The target is large ribosomal subunit protein bL25 (rplY) from Marinomonas sp.

Target sequence: MSLSINAVARTQEGKGASRRLRNEGLVPAVIYGGETAPVSISFKDNELLKAVGTPGFLTGLVEVTVEGKTEQVLVKALQRHPSTGAVMHMDLQRAQADKAITTRVPLSFINAAQSEGVSKQGGRLTVESKLAEVRCLPANLPEVLTVDVIKGQLDQIFHLSDVILPEGVELVSLLKGEDHDQPIARIGKSKR

Starting antibody Fv, numbered sequentially along each chain: VH: QVQLVQSGAEVKKPGASVKLSCKASGYTFTKYYINWVRQAPGKGLEWIARINPNSGNTYYNEKFKGRATLTADKSTSTAYMQLSSLRSEDTAVYFCARDTWTLEPSGFPEYFDYWGQGTTVTVSS VL: DIVMTQSPSSLSASVGDRVTITCKASQSIHNYVAWYQQKPGKAPKALIYAASSLQSGVPDRFTGSGSGTDFTLTISSLQPEDFADYFCQQSYMTPYTFGGGTKVEIK

Computed backbone of the complex, before any changes:
Amino acid sequence: MSLSINAVARTQEGKGASRRLRNEGLVPAVIYGGETAPVSISFKDNELLKAVGTPGFLTGLVEVTVEGKTEQVLVKALQRHPSTGAVMHMDLQRAQADKAITTRVPLSFINAAQSEGVSKQGGRLTVESKLAEVRCLPANLPEVLTVDVIKGQLDQIFHLSDVILPEGVELVSLLKGEDHDQPIARIGKSKR
Amino acid sequence: QVQLVQSGAEVKKPGASVKLSCKASGYTFTKYYINWVRQAPGKGLEWIARINPNSGNTYYNEKFKGRATLTADKSTSTAYMQLSSLRSEDTAVYFCARDTWTLEPSGFPEYFDYWGQGTTVTVSS
Amino acid sequence: DIVMTQSPSSLSASVGDRVTITCKASQSIHNYVAWYQQKPGKAPKALIYAASSLQSGVPDRFTGSGSGTDFTLTISSLQPEDFADYFCQQSYMTPYTFGGGTKVEIK
């Protein structure tokens, strides 16, 4: 599932031009990557604000339409105003449908409260990694990867190999072997 | 100051085995993986395997699985590679190399930041 | 296995020349590329890691670039000590694989 947003091409670049765009309610951005030259664009601030608030926009594939031409991209960087939180600039990387991408995807740990480690043994889930690096085709990019800790016991350590993978999705660290199966969470004694 | 010092040259007949050593100094031996890489005369580099010196866990290139055996001795900070059933095409310089892999989440792509001087193994009848 | 296709296999250059060596991966490997220098009879020495990061102690005339499948090592102004073999390596997945190497020779 892809989200979409419209943008306009821009020829004005540099920090002076970017400040003028923001004063006009526009947010500068760049689309780069692939075999095509970078393209400078802008978004309407109000449209971008809605998009950023939409689940999956910052972590998933986005369709950006520039002058009737649509590109699939990933949000690779955001610059925010330190006091207001407003988006000031975005970097977008092109995704080609037939070429695998490598990107970081959020981890979601489920059923901790129902596990024996937490419910019966006085444990608490401590998350050590919130993201995992994946390889997949753009169409297979998940919004989130799930780790089901229902069978967790006190002192148990969960690893990348415990992540539930959708079809077509691989964890990059595990492409290097089982000795790269990093810890991602543990159920440890709760101490208050 | 990180240094990997390898054992001396070996001459072997086909069918024999060789055991090479790699003594590490200047760092905490158990914190980094050790890889083994070979280079046949006038040829490129070929990765053989790696070992976690702390746990003893190993990972082999399938091409060498069953013939290569990696071990490590924590007390002497020394990694070993044994290669069995030697053939003439095993004639090469064998290197050990320190891997930059760590378990810390900040990870960047690992690479081999320090290499031993190499051990020449010659297999001939 | 990921094949790293390195070109050229050899080149002749003079001191002061700009030299470019390329490495192409058979599949996307993001930035999981290192570059090594090897002089005759010596162990390899790391120059670049993570495609573009300079190893400590390596002169800044060495520049790495690229992401995905296409990677480049550039020496901006060759020095006498730079005549050596160079090769790329991928660490995206096992088995780790190396480019075939590039011999840089004095003209």

All structures and binding effects here are predictions from modelled interfaces, not measurements.

## Step 1: heavy Y33H

The starting design is the first reference. Its heavy Y33 hydrogen-bonds to the backbone of target D179 and rests against D179 and H180. With histidine, predicted binding is about level, and the reference stays. Heavy H33 still bonds to D179, and heavy N52 and N57 add bonds to target D179 and E178, respectively. These may offset losses that include the salt bridge from heavy R50 to D179.

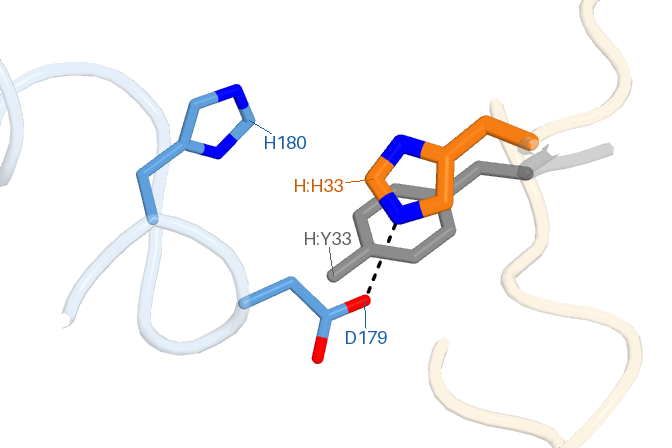
Heavy Y33H beside target D179 and H180, with the old side chain gray, the new one orange and target residues blue. Dashes in these pictures mark polar contacts in a single prediction; some don't hold up in repeat predictions, and the text doesn't count them.

## Step 2: light Y96S

Light Y96, in CDR-L3, lies against target K176. Serine brings a large predicted loss and is dropped. The binder cannot be placed reliably, so the new contacts are unknown. The ring may be needed to support the lysine's long side chain.

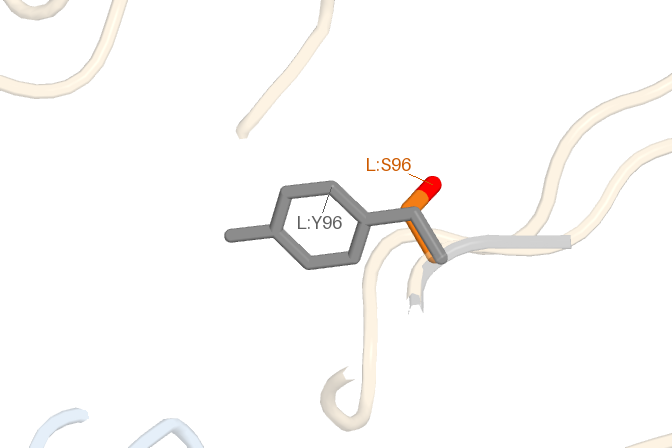
Light Y96S, with the old binder overlaid on the new pose and no target residue near enough to draw.

## Step 3: light Y32G + T94E

Light Y32 hydrogen-bonds to target E133 and touches V172. Light T94 makes a backbone bond with target L175 and touches K176. The modelled interface deteriorates sharply, and neither mutation is kept. No dependable pose emerges. Losing the ring or crowding the target helix could each be responsible.

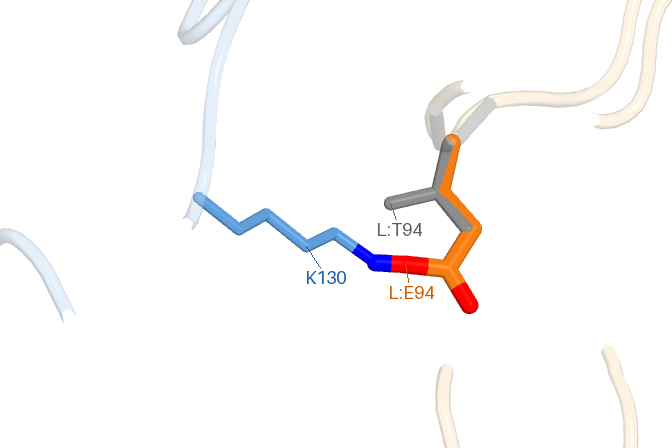
Light T94E near target K130, with the old binder overlaid on the new pose.

## Step 4: light Y32G + Y92W

Light Y32 meets target E133 and V172, while light Y92 bonds to target T102 and lies against R135, V172 and L175. This variant is expected to be a much weaker binder and is discarded. Its pose is also uncertain. Y32G is a suspect shared with step 3, but neither step isolates it.

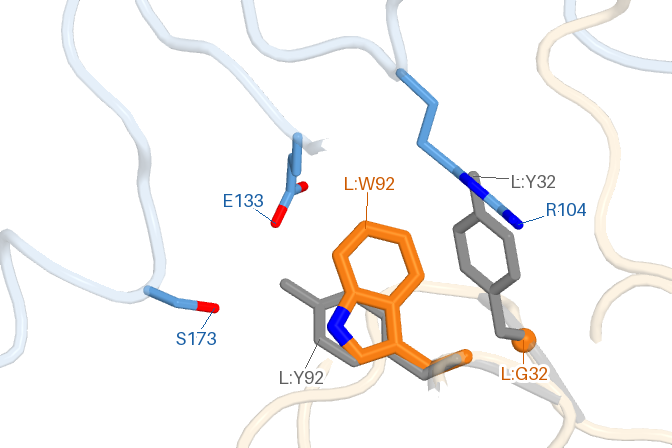
Light Y32G + Y92W near target R104, E133 and S173, with the old binder overlaid on the new pose.

## Step 5: heavy L103W

Heavy L103, in CDR-H3, only grazes target Q182. Tryptophan is predicted to improve binding, and this variant becomes the reference. The indole spreads along the target loop from D179 to P183, probably covering surface that leucine cannot reach.

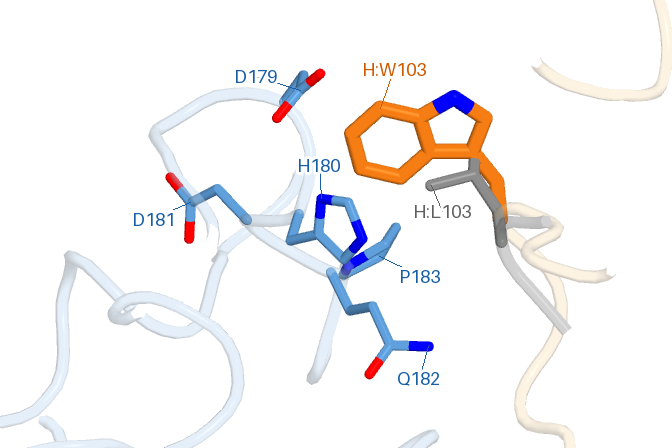
Heavy L103W with target D179 through P183.

## Step 6: light S28W + M93D

Light S28, in CDR-L1, brushes target A100, and light M93, in CDR-L3, leans on target L175. The result is a large predicted loss, so the reference holds. Light W28 covers target A100 through T102 and R135, and light D93 still meets L175. However, heavy W103 loses target D179 and D181, and heavy E110 loses its bond to target H180. The added bulk may shift the binder, though aspartate could also contribute.

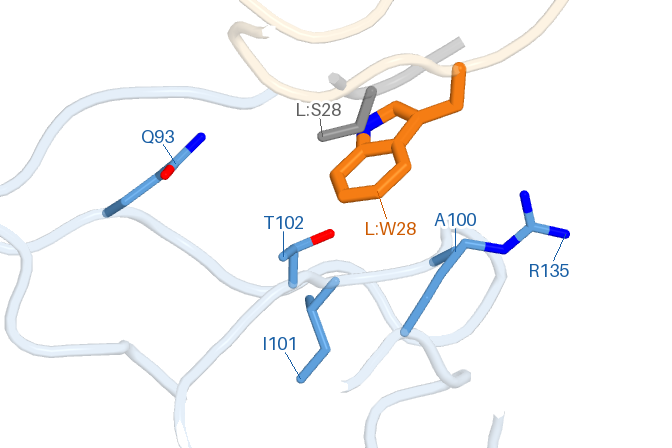
Light S28W with target Q93, A100, I101, T102 and R135.

## Step 7: heavy W103N + light Q27Y

Heavy W103 spans target D179 through P183, and light Q27 hydrogen-bonds to target R135. The pair is predicted to impair binding and is set aside. Heavy N103 retains only P183, whereas light Y27 keeps the R135 bond and adds packing. Reduced loop coverage seems the likelier cause, but the mutations are not separated.

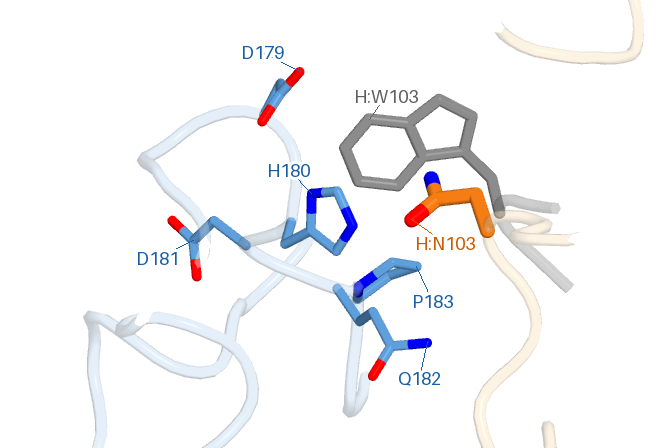
Heavy W103N with target D179 through P183.

## Step 8: light H30S + M93E

Light H30 bonds to target K76 and E133 and touches T102, while light M93 rests on target L175. The modelled interface improves slightly, and both mutations enter the reference. Light S30 keeps only the T102 contact. Light E93 stays against L175 and forms a salt bridge with target R135. That charge pairing plausibly helps, although the gain belongs to both mutations together.

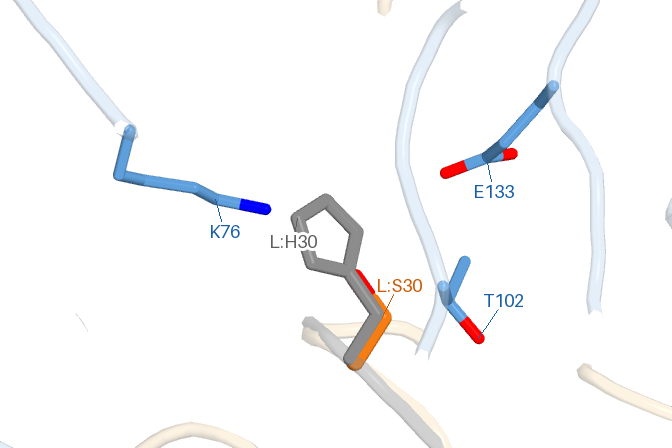
Light H30S with target K76, T102 and E133.

## Step 9: light S28Y

Light S28 has only marginal contact with target A100. Tyrosine is predicted to impair binding severely and is not retained. It lies across target A100 through T102 and bonds to the T102 backbone. Meanwhile, light Y92 loses packing against target T102 and V172, and heavy T102 loses its backbone bond to target Q182. As in step 6, a large ring here seems to disturb more valuable contacts.

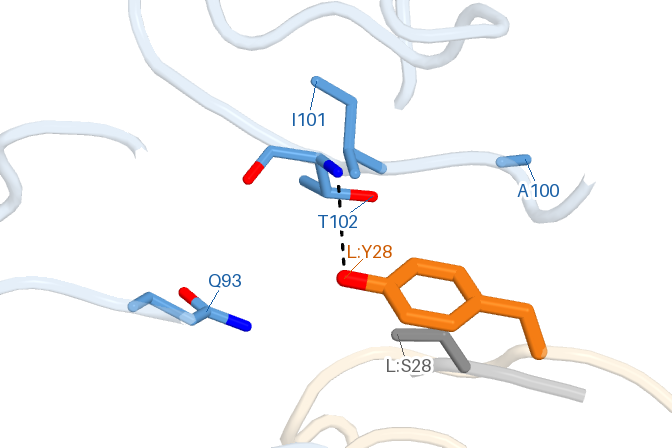
Light S28Y with target Q93, A100, I101 and T102.

## Step 10: light S28G

This mutation removes the light S28 side chain from its glancing position by target A100. Predicted binding is essentially unchanged, and the reference keeps serine. Glycine makes no lasting target contact, which suggests that serine contributes little.

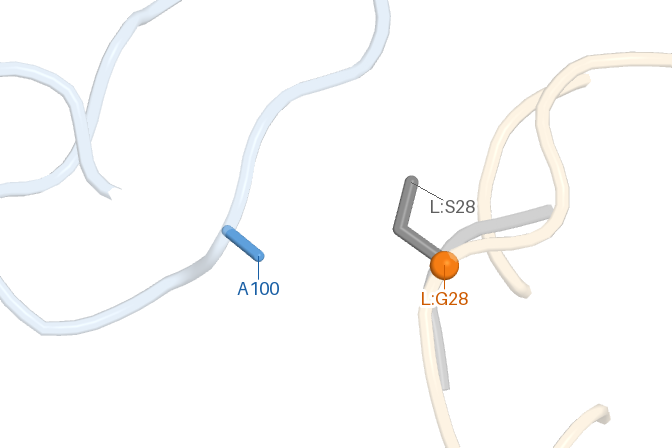
Light S28G with target A100.

## Step 11: light S28D

The same serine, at the fringe of target A100, becomes aspartate. A predicted gain makes this the new reference. Light D28 hydrogen-bonds to target Q93 and the T102 backbone, and sits against I101 and T102. Light S30 adds a bond to target E133, and the light S91 backbone adds one to target K176. A compact acceptor apparently reaches polar partners without displacing its neighbours.

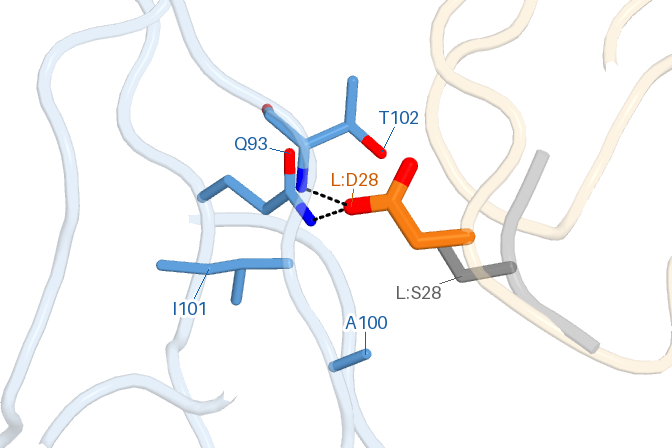
Light S28D with target Q93, A100, I101 and T102.

## Step 12: heavy Y33H + light E93G

Heavy Y33 contacts target D179 and H180, while light E93 pairs with target R135 and touches L175. The variant is expected to be a weaker binder, so the reference stands. Heavy H33 retains packing against D179, but light G93 merely skims target K176, and light Q27 also loses R135. Since Y33H alone is neutral in step 1, albeit in an earlier background, E93G probably accounts for the loss.

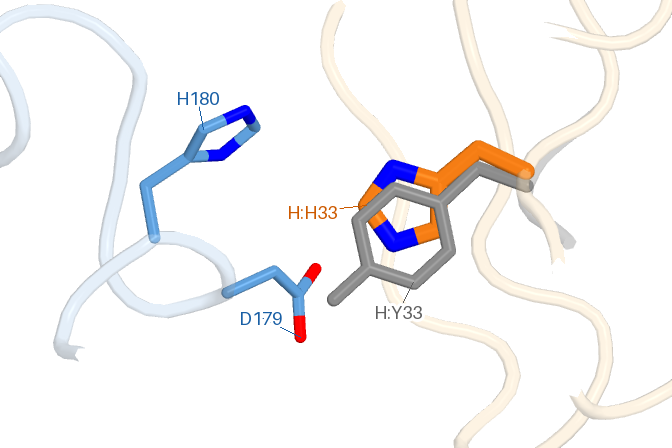
Heavy Y33H with target D179 and H180.

## Step 13: heavy W101Q

Heavy W101, in CDR-H3, presses against target H180 and Q182. With glutamine the modelled interface deteriorates, and tryptophan stays. Heavy Q101 finds no stable partner on the target, and heavy R50 loses its salt bridge to target D179. The indole likely helps seat this target loop against the heavy chain.

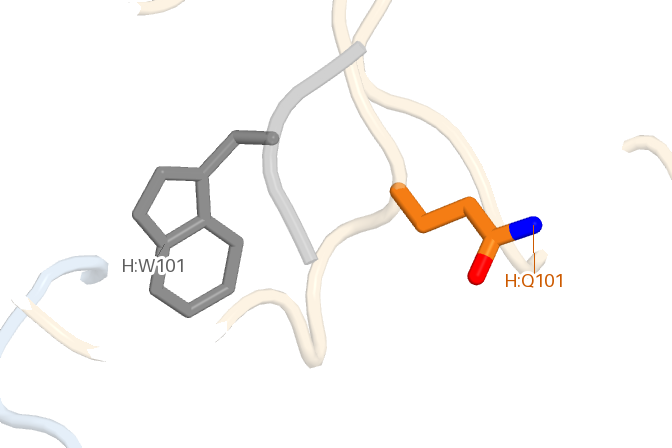
Heavy W101Q, with the old binder overlaid on the new pose and no target residue near enough to draw.

## Step 14: light E93Y

Light E93 bridges to target R135 and lies beside L175. Tyrosine gives a predicted loss and is not carried forward. It still touches L175 but cannot form the salt bridge. Light Q27 also loses R135, and light D28 loses target I101 and the T102 backbone bond. Together with step 12, this suggests that glutamate's charge matters.

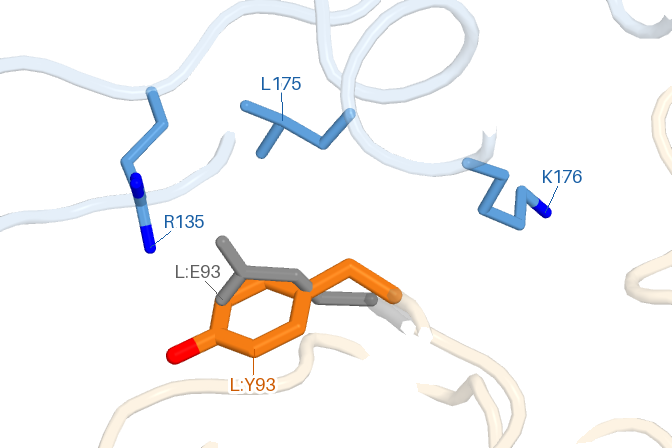
Light E93Y with target R135, L175 and K176.

## Final reference

The best design of the series comes from step 11 and carries heavy L103W and light S28D + H30S + M93E. It is expected to be a much stronger binder than the start, and its interface is modelled with confidence.

Final sequence: VH: QVQLVQSGAEVKKPGASVKLSCKASGYTFTKYYINWVRQAPGKGLEWIARINPNSGNTYYNEKFKGRATLTADKSTSTAYMQLSSLRSEDTAVYFCARDTWTWEPSGFPEYFDYWGQGTTVTVSS VL: DIVMTQSPSSLSASVGDRVTITCKASQDISNYVAWYQQKPGKAPKALIYAASSLQSGVPDRFTGSGSGTDFTLTISSLQPEDFADYFCQQSYETPYTFGGGTKVEIK

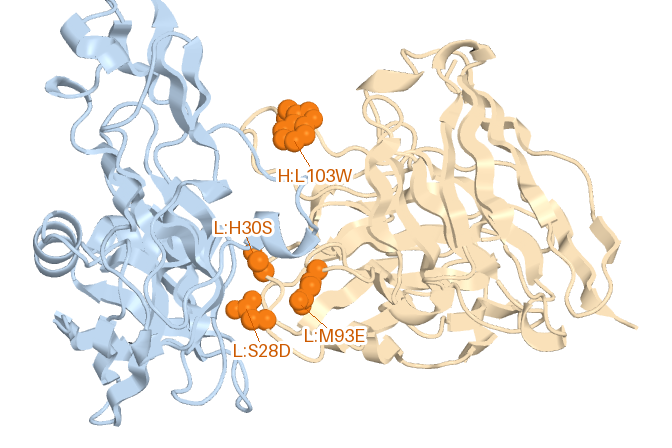
The final complex, with the target pale blue, the binder pale orange and side chains that differ from the start as orange spheres.

## What the predictions favor

Along the target loop from D179 to P183, the predictions favor broad aromatic side chains, with tryptophan at heavy 101 and 103. Heavy 33 accepts tyrosine or histidine, and heavy R50 supplies a countercharge to target D179.

Around the target helix bearing V172, L175 and K176, the preferred design keeps tyrosines at light 32, 92 and 96, although only light 96 is tested alone. Heavy E110 pairs with target K176, and light T94 bonds to the L175 backbone.

Facing the target strands, the predictions favor well-placed acids: aspartate at light 28 for target Q93 and T102, and glutamate at light 93 for target R135. They disfavor bulky rings at light 28, glycine or tyrosine at light 93, and smaller polar replacements for light Y96 or the CDR-H3 tryptophans. Extra local packing is best avoided when it costs established contacts elsewhere.